Mutating a minibinder against an SCP2 sterol-binding domain protein

The starting design was a helical minibinder of 77 residues, lying with its first and third helices against an SCP2 sterol-binding domain-containing protein from a Deltaproteobacteria bacterium. All structures and binding effects here were computed, and none was measured in a laboratory.

Target sequence: MSTKEEFTDRIFKLIQPSLRVLPRWLEAIGAGVIISTVVEENPELKEELKELGGRVFLFEARDIEKRFYLIIEEEGQIKVLPHWPSPPDVTMRGDIKTLFDLFTGREDADTVFFSRKLEISGDTASAVHLKNILASIY

Starting binder: SEIDVEKYQKIGKKIFKKLMKKLEEGEEDVDEEELEEELEEEGGEDEEVAKEIVEFMVELAKIVKELRKELRKLKKQ

Modelled complex:
């Protein structure tokens, strides 16, 4: 197991108990703050996200029965919300560990996307685009 | 009525950046009450919501500080 894998495993074990008990509104604030900070610190990532500007991604963690919406704005900023008034462009459903591994690069984005661990529906072109963006930063 | 997650996400990011700067400068004690008052003024929510958000941002900042420390070790390899 690589040092990166050991590190991300430690982080996941630290946050996992909280994911089941935190209120959804607080989780969304935390996730949004973390992800937006990463985007702001990575100008190349922000530029790539502009190509997905206006897209709404729904992520569902089936094992803990939670969901969150990732909204990508026209200039590449993001926000995370627990609710959205319209259907999302893309829905991605998997276990929380699968989603964590995808977003942290703990597991290769191509492997996650084409495994049977992740169910994708809706605008698959946008889903593949997000996959390519995630693959480029890890 | 529901908590305005979008508004507090923007304010939370501002607070988080202040926290990260203070923690990286070596400050061990963070004045949580000051941050709570700032959040109450900008957000307009009650004291209890502001307290929960600040406490969570402090915990997140500590985690991110440790994450950055570990990533620096990986880059040296």
């Amino acid at each position: 197991m690589s040092t990166k894998e050991e590190f991300t495993d430690r982080i996941f074990k630290l946050i996992q108990p909280s994911l089941r008990v935190l209120p959804r509104w607080l989780e969304a604030i935390g996730a949004g703050v973390i992800i937006s900070t990463v985007v702001e610190e990575n100008p190349e990532l922000k530029e790539e996200l502009k190509e997905l500007g206006g897209r709404v991604f729904l992520f569902e963690a089936r094992d803990i029965e939670k969901r969150f919406y990732l909204i990508i704005e026209e200039e590449g900023q993001i926000k995370v919300l627990p609710h959205w008034p319209s259907p999302p462009d893309v829905t991605m459903r998997g276990d929380i560990k699968t989603l964590f591994d995808l977003f942290t690069g703990r597991e290769d984005a191509d492997t996650v996307f084409f495994s049977r661990k992740l169910e994708i529906s809706g605008d698959t072109a946008s889903a593949v685009h997000l996959k390519n963006i995630l693959a480029s930063i890890y | 009525s529901e908590i305005d997650v979008e508004k507090y996400q923007k304010i939370g990011k501002k607070i988080f950046k202040k926290l990260m700067k203070k923690l990286e400068e070596g400050e061990e004690d963070v004045d949580e009450e000051e941050l709570e008052e700032e959040l109450e003024e900008e957000g307009g929510e009650d004291e209890e919501v502001a307290k929960e958000i600040v406490e969570f941002m402090v915990e997140l900042a500590k985690i991110v500080k440790e994450l950055r420390k570990e990533l620096r070790k990986l880059k040296k390899q």

The binder's Ile3, Val5, Val49 and Ile53 gathered around the target's Trp25, while Phe16, Phe56 and Leu60 covered the helical surface nearby. Its Gln9 hydrogen-bonded to the target backbone at Ala28 and Val80, and its Leu67 and Glu70 lay against the target's Phe7. Salt bridges joined binder Glu6 and Arg68 to target Lys79 and Glu41, respectively.

The first round's mutant, Glu6Trp/Tyr8Ile/Glu70Ile, was predicted to bind less avidly than the starting design. It could not be placed reliably, so its contacts are unknown. Tryptophan cannot keep the salt bridge to the target's Lys79, which may have contributed.

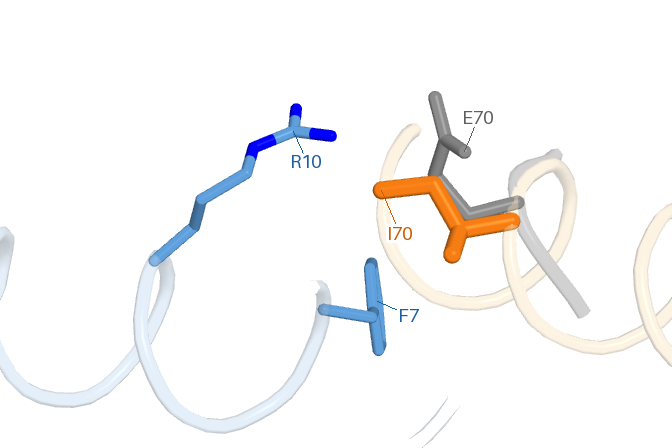
Glu70Ile overlaid on the earlier pose near target Phe7 and Arg10, with the old side chain gray, the new one orange and target residues blue. Only one of the repeated predictions is pictured each time, with dashes for its possible hydrogen bonds; the description keeps to bonds found in a majority of the models.

Modelling estimated that Phe16Tyr/Ile53Met/Arg68Leu diminished binding. No dependable pose emerged. The mutations added a hydroxyl beside the target's Val33 and Ile34, reshaped a side chain touching Trp25 and removed the charge that paired with Glu41; any could have mattered.

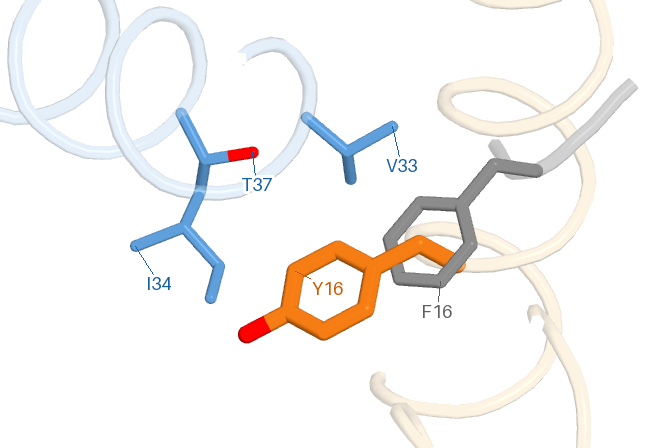
Phe16Tyr with target Val33, Ile34 and Thr37.

With Gln9Arg/Phe16Leu/Leu60Val in place, the binder was expected to bind worse. Its position was again uncertain. Arginine may be a poor substitute for an amide bonded to the target backbone, and the other mutations shrank side chains that had covered the target's Ile34.

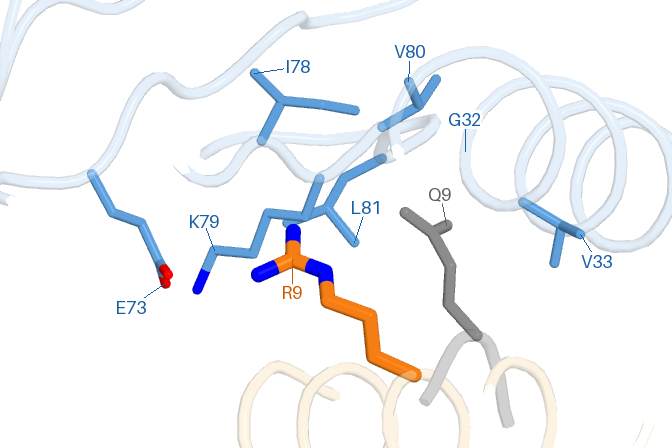
Gln9Arg overlaid on the earlier pose near target Gly32, Lys79 and Val80.

When Lys13Leu/Phe16Trp/Phe56Leu was made, predicted affinity climbed, and this became the best design so far. Lys13 had only grazed the target, whereas leucine settled against its Ser36 and Thr37. Trp16 kept the target's Val33 and Ile34 but lost Thr37, and Leu56 kept only Leu26. The closer packing at position 13 is a plausible source of the gain, though it was not tested alone.

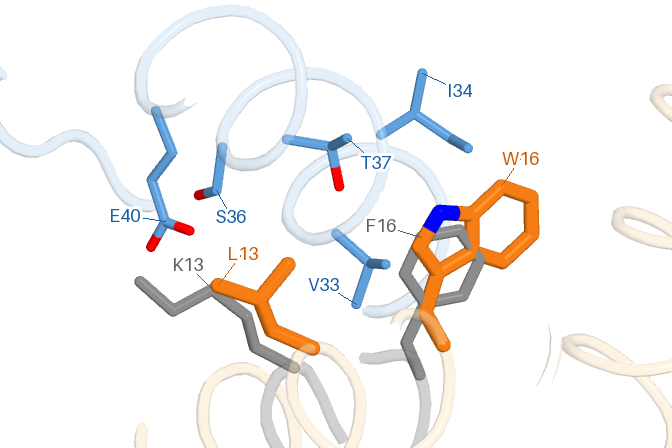
Phe16Trp and Lys13Leu with target Val33, Ile34, Ser36 and Thr37.

Following Gln9Glu/Ile63Pro/Leu71Phe, modelled binding was far weaker. There was no trustworthy pose to inspect. Glutamate cannot donate hydrogen bonds to backbone carbonyls as glutamine can, and proline probably disturbed the binder's third helix.

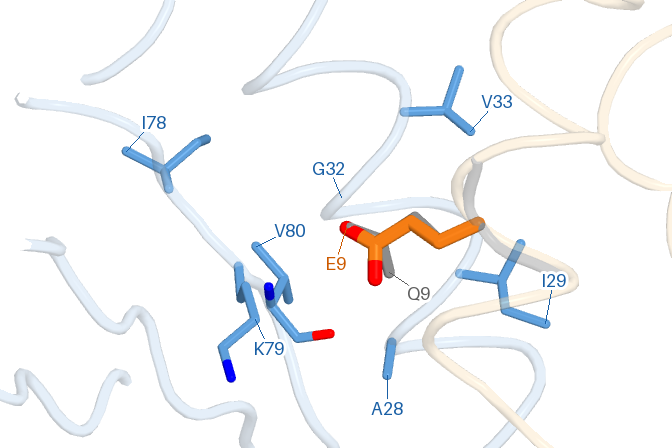
Gln9Glu with target Ala28, Gly32 and Val80.

For Ile3Ser/Gln9Tyr/Leu56Gln, computed affinity worsened sharply. The binder took a different pose, in which Ser3 no longer held the target's Trp25 and Gln56 scarcely reached Leu26. Tyr9 packed widely and still bonded to the target's Val80 backbone, but lost the bond to Ala28. Putting polar residues on greasy patches was probably costly.

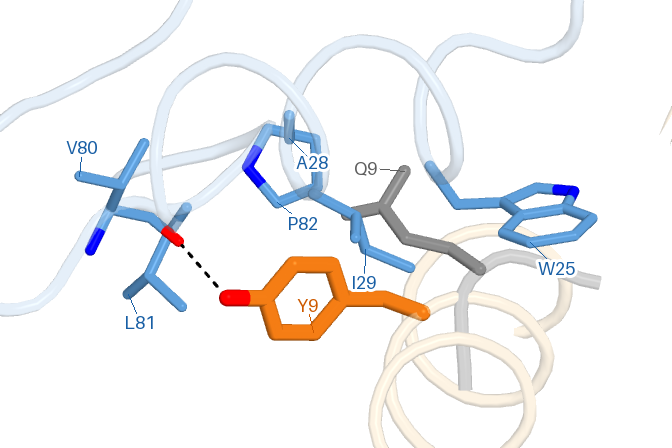
Gln9Tyr near target Trp25, Ala28 and Val80, with the old binder overlaid on the new pose.

The Gln9Met/Leu67Gly/Leu74Met mutant was predicted to bind less avidly than the best design so far. Met9 rested on the target's Ile29, Gly32 and Val33 without the backbone hydrogen bonds, and Gly67 gave up Phe7 and Ile11. The binder shifted, gaining contact with the target's Phe12 and Phe100 but losing the Lys79 salt bridge, apparently a poor exchange.

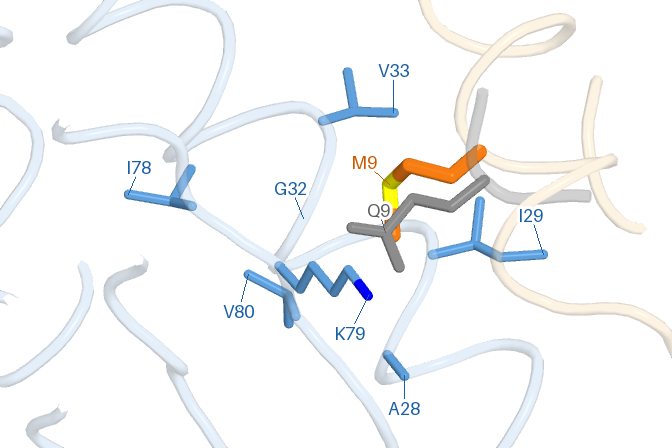
Gln9Met with target Ala28, Ile29, Gly32 and Val80.

The estimate for Val5Tyr/Gln9Phe/Leu71Asn was greatly diminished binding. No pose was convincing. Two new rings may have crowded the region around the target's Trp25 and Val80, and phenylalanine cannot supply glutamine's hydrogen bonds.

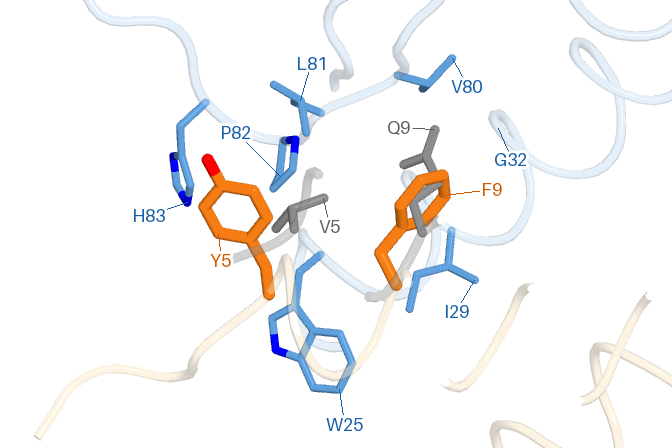
Gln9Phe and Val5Tyr with target Trp25, Val80, Leu81 and Pro82.

With Glu6Asp/Ala50Ser/Leu56Phe, the binder was expected to bind better, and all three mutations were carried forward. The restored Phe56 spanned the target's Leu22, Leu26 and Gly30; glycine's lack of a side chain plausibly leaves room for a flat ring. Asp6 kept the salt bridge to the target's Lys79 without sitting close to the like-charged Glu73. Either change could have helped, while Ser50 made no lasting contact.

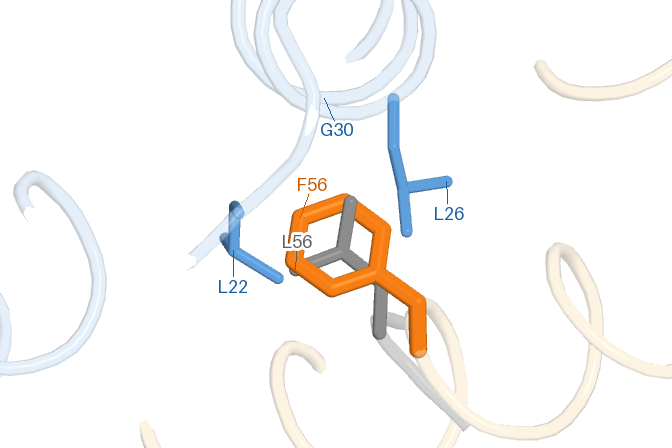
Leu56Phe with target Leu22, Leu26 and Gly30.

On making Ile3Tyr/Lys17Asn/Leu60Ile, predicted affinity fell steeply. In a different pose, Tyr3 had left the target's Trp25, Asn17 lacked lysine's salt bridge to Glu40, and Ile60 lay on Leu14 instead of Ile34. The rearrangement makes the individual effects hard to separate.

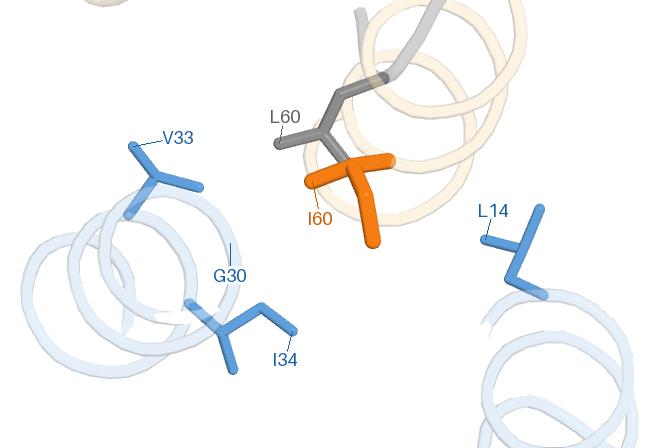
Leu60Ile with target Leu14, Gly30 and Ile34.

After Val64Thr/Leu67Met/Glu70Asp, the modelled complex was weaker. Leu67 had covered the target's Phe7 and Ile11, but methionine merely brushed Ile11, and Thr64 lost a faint contact with Ile34. Asp70 stayed on the target's Phe7 and formed a salt bridge with Arg10, which seemingly did not make up for the lost packing.

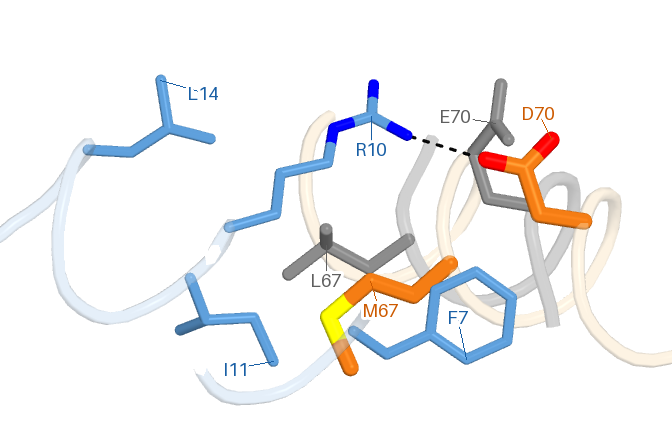
Leu67Met and Glu70Asp with target Phe7, Arg10 and Ile11.

Next came Trp16Phe/Glu40Met/Lys76Gly, and computed affinity improved, making this the best design so far. Phe16 regained the target's Thr37 alongside Val33 and Ile34, and the binder's Met57 returned to Val33. Neither Met40 nor Gly76 of the binder held a steady contact, so the smaller ring's fit is the most visible explanation, although indirect effects remain possible.

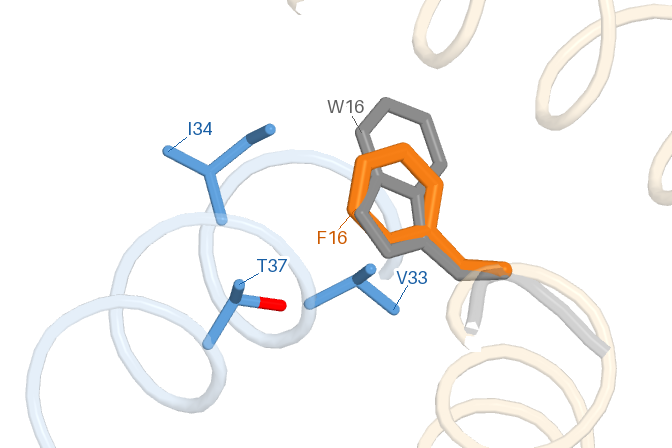
Trp16Phe with target Val33, Ile34 and Thr37.

The Phe16Leu/Phe56Tyr/Glu70Asp mutant was predicted to bind much less avidly. The pose changed: Leu16 retained only the target's Val33, Tyr56 exchanged Gly30 for Leu14, and Asp70 left Phe7 and Arg10 to pair with Arg106. Leucine may be too small to cover the patch that Phe16 filled.

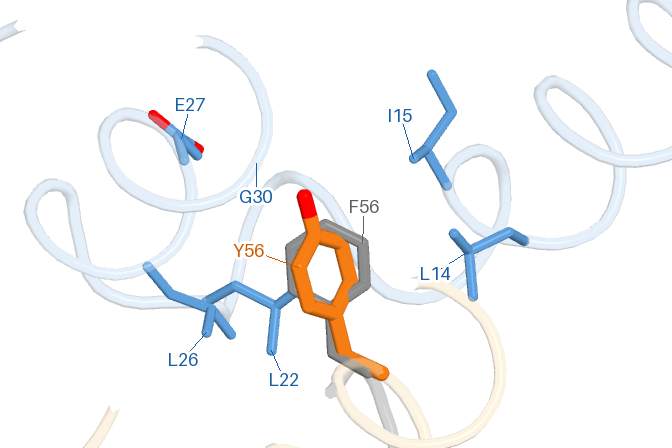
Phe56Tyr near target Leu14, Leu22 and Leu26, with the old binder overlaid on the new pose.

Modelling indicated that Gly12Asp/Leu60Phe/Arg68Tyr diminished binding severely. The mutant had no reliable placement. Aspartate would bring a charge close to the target's Val33, phenylalanine would add bulk at Ile34, and tyrosine cannot form the salt bridge to Glu41.

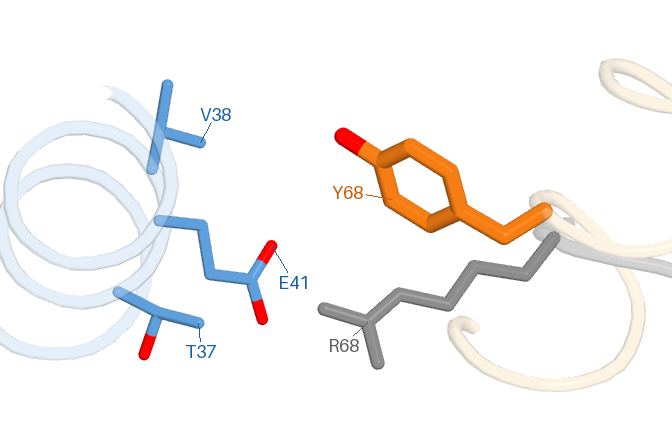
Arg68Tyr overlaid on the earlier pose near target Thr37, Val38 and Glu41.

With Met20Leu/Phe56Tyr/Glu59Tyr, the binder was expected to bind about the same, and the mutations were not kept. Tyr56 preserved phenylalanine's contacts with the target's Leu22, Leu26 and Gly30, Tyr59 only skimmed Leu14 and Ile15, and Leu20 stayed off the interface. Tyrosine thus seems tolerable at position 56, suggesting that the earlier loss involving it owed more to the accompanying mutations.

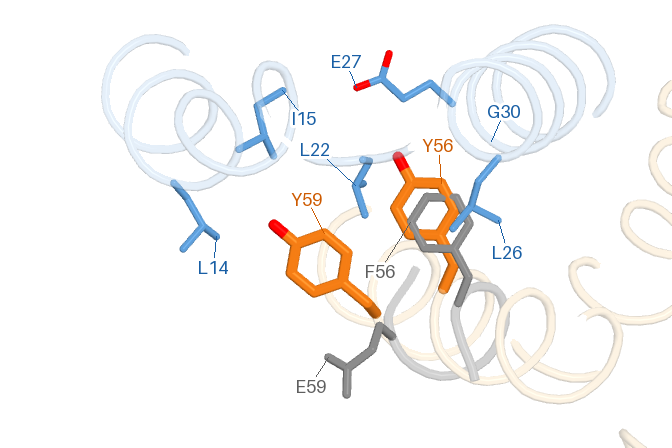
Phe56Tyr and Glu59Tyr with target Leu14, Ile15, Leu22, Leu26 and Gly30.

When Ile3Val/Ile53Ala/Leu67Met was introduced, predicted affinity dropped a long way. Val3 lost the target's Trp25, Ala53 kept Trp25 but lost Ile29, and in a new pose Met67 moved from Phe7 and Ile11 to Ile34, Thr37 and Phe100. Trimming both isoleucines may have loosened the hold around the tryptophan.

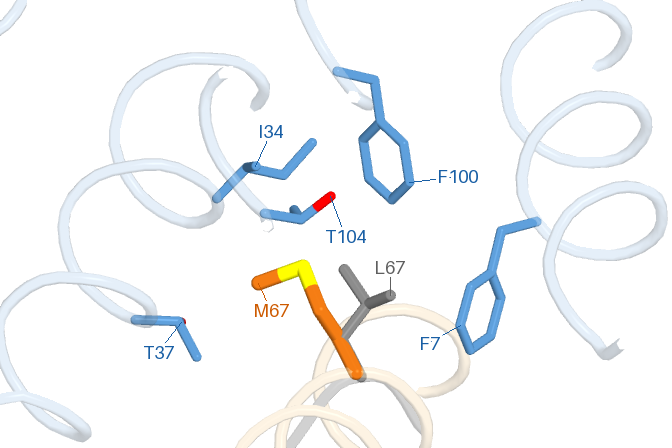
Leu67Met near target Phe7, Ile34, Thr37 and Phe100, with the old binder overlaid on the new pose.

Following Phe16Trp/Lys17Asn/Leu67Val, modelled binding was weaker. Trp16 again missed the target's Thr37, and the binder's Met57 came away from Val33. Asn17 lost the salt bridge to the target's Glu40. Val67 still reached the target's Phe7 and Ile11, so positions 16 and 17 look the likelier causes.

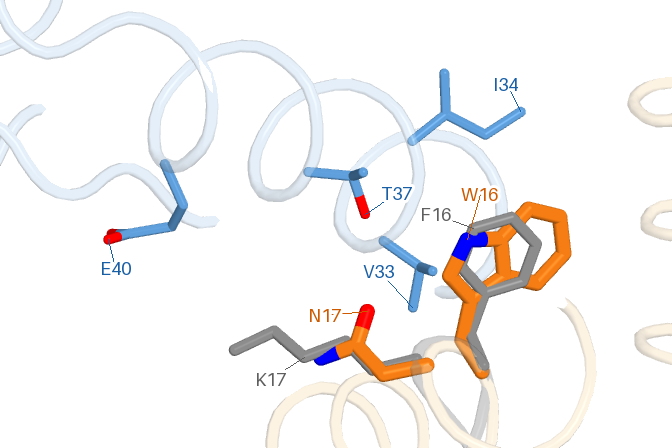
Phe16Trp and Lys17Asn with target Val33, Ile34, Thr37 and Glu40.

For Gln9Leu/Phe56Met/Leu67Ala, computed affinity worsened greatly. The pose was too uncertain to interpret, but the mutations removed the amide that bonded to the target backbone, the ring over its Gly30 and most of the side chain against its Phe7 and Ile11.

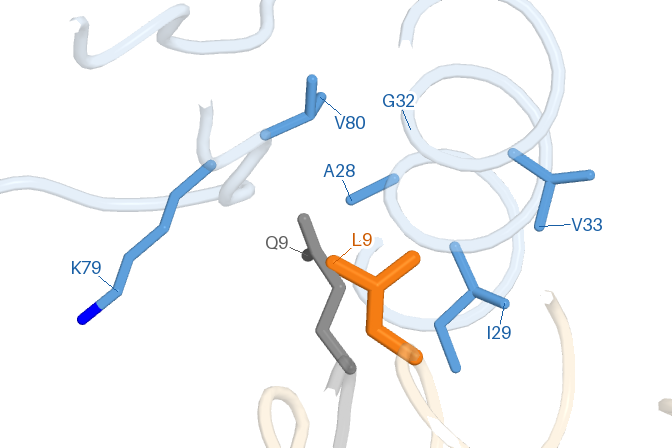
Gln9Leu with target Ala28, Gly32 and Val80.

The best design overall came from the twelfth round and carried Glu6Asp/Lys13Leu/Glu40Met/Ala50Ser/Lys76Gly relative to the start. It was predicted to bind far better than the starting design, with a confidently modelled interface.

Final binder: SEIDVDKYQKIGLKIFKKLMKKLEEGEEDVDEEELEEELMEEGGEDEEVSKEIVEFMVELAKIVKELRKELRKLKGQ

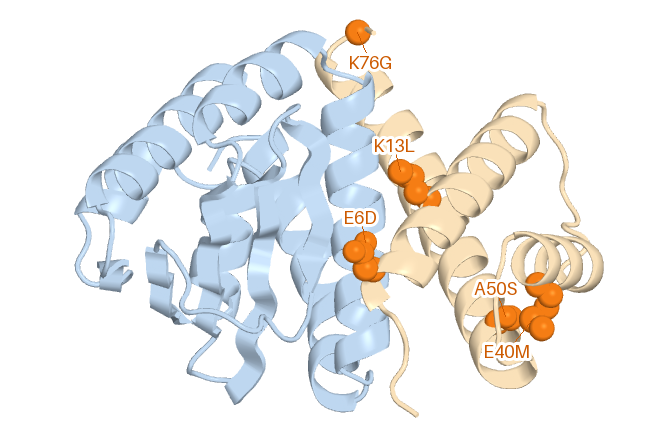
The whole final complex, with the target pale blue, the binder pale orange and side chains that differ from the start as orange spheres.

Because mutations always came in groups, the preferences at each position are inferences. The predictions favor glutamine at binder position 9, bonded to the target backbone at Ala28 and Val80; every replacement, whether charged, aliphatic or aromatic, came with weaker predicted binding. They favor phenylalanine at 16 over the target's Val33, Ile34 and Thr37, leucine beside it at 13, and phenylalanine or tyrosine at 56 over the target's Leu22, Leu26 and Gly30.

The binder's Ile3, Val5 and Ile53 supply the hydrophobic packing around the target's Trp25, with Leu60 on its Ile34 and Leu67 on its Phe7 and Ile11. Around this core, the models favor acidic residues at binder positions 6 and 70, facing target Lys79 and Arg10, and basic ones at 17 and 68, facing target Glu40 and Glu41. They argue against shrinking the hydrophobic anchors or making them polar, forcing rings into the places of Ile3, Val5 or Leu60, giving up the salt bridges, or putting proline in the third helix.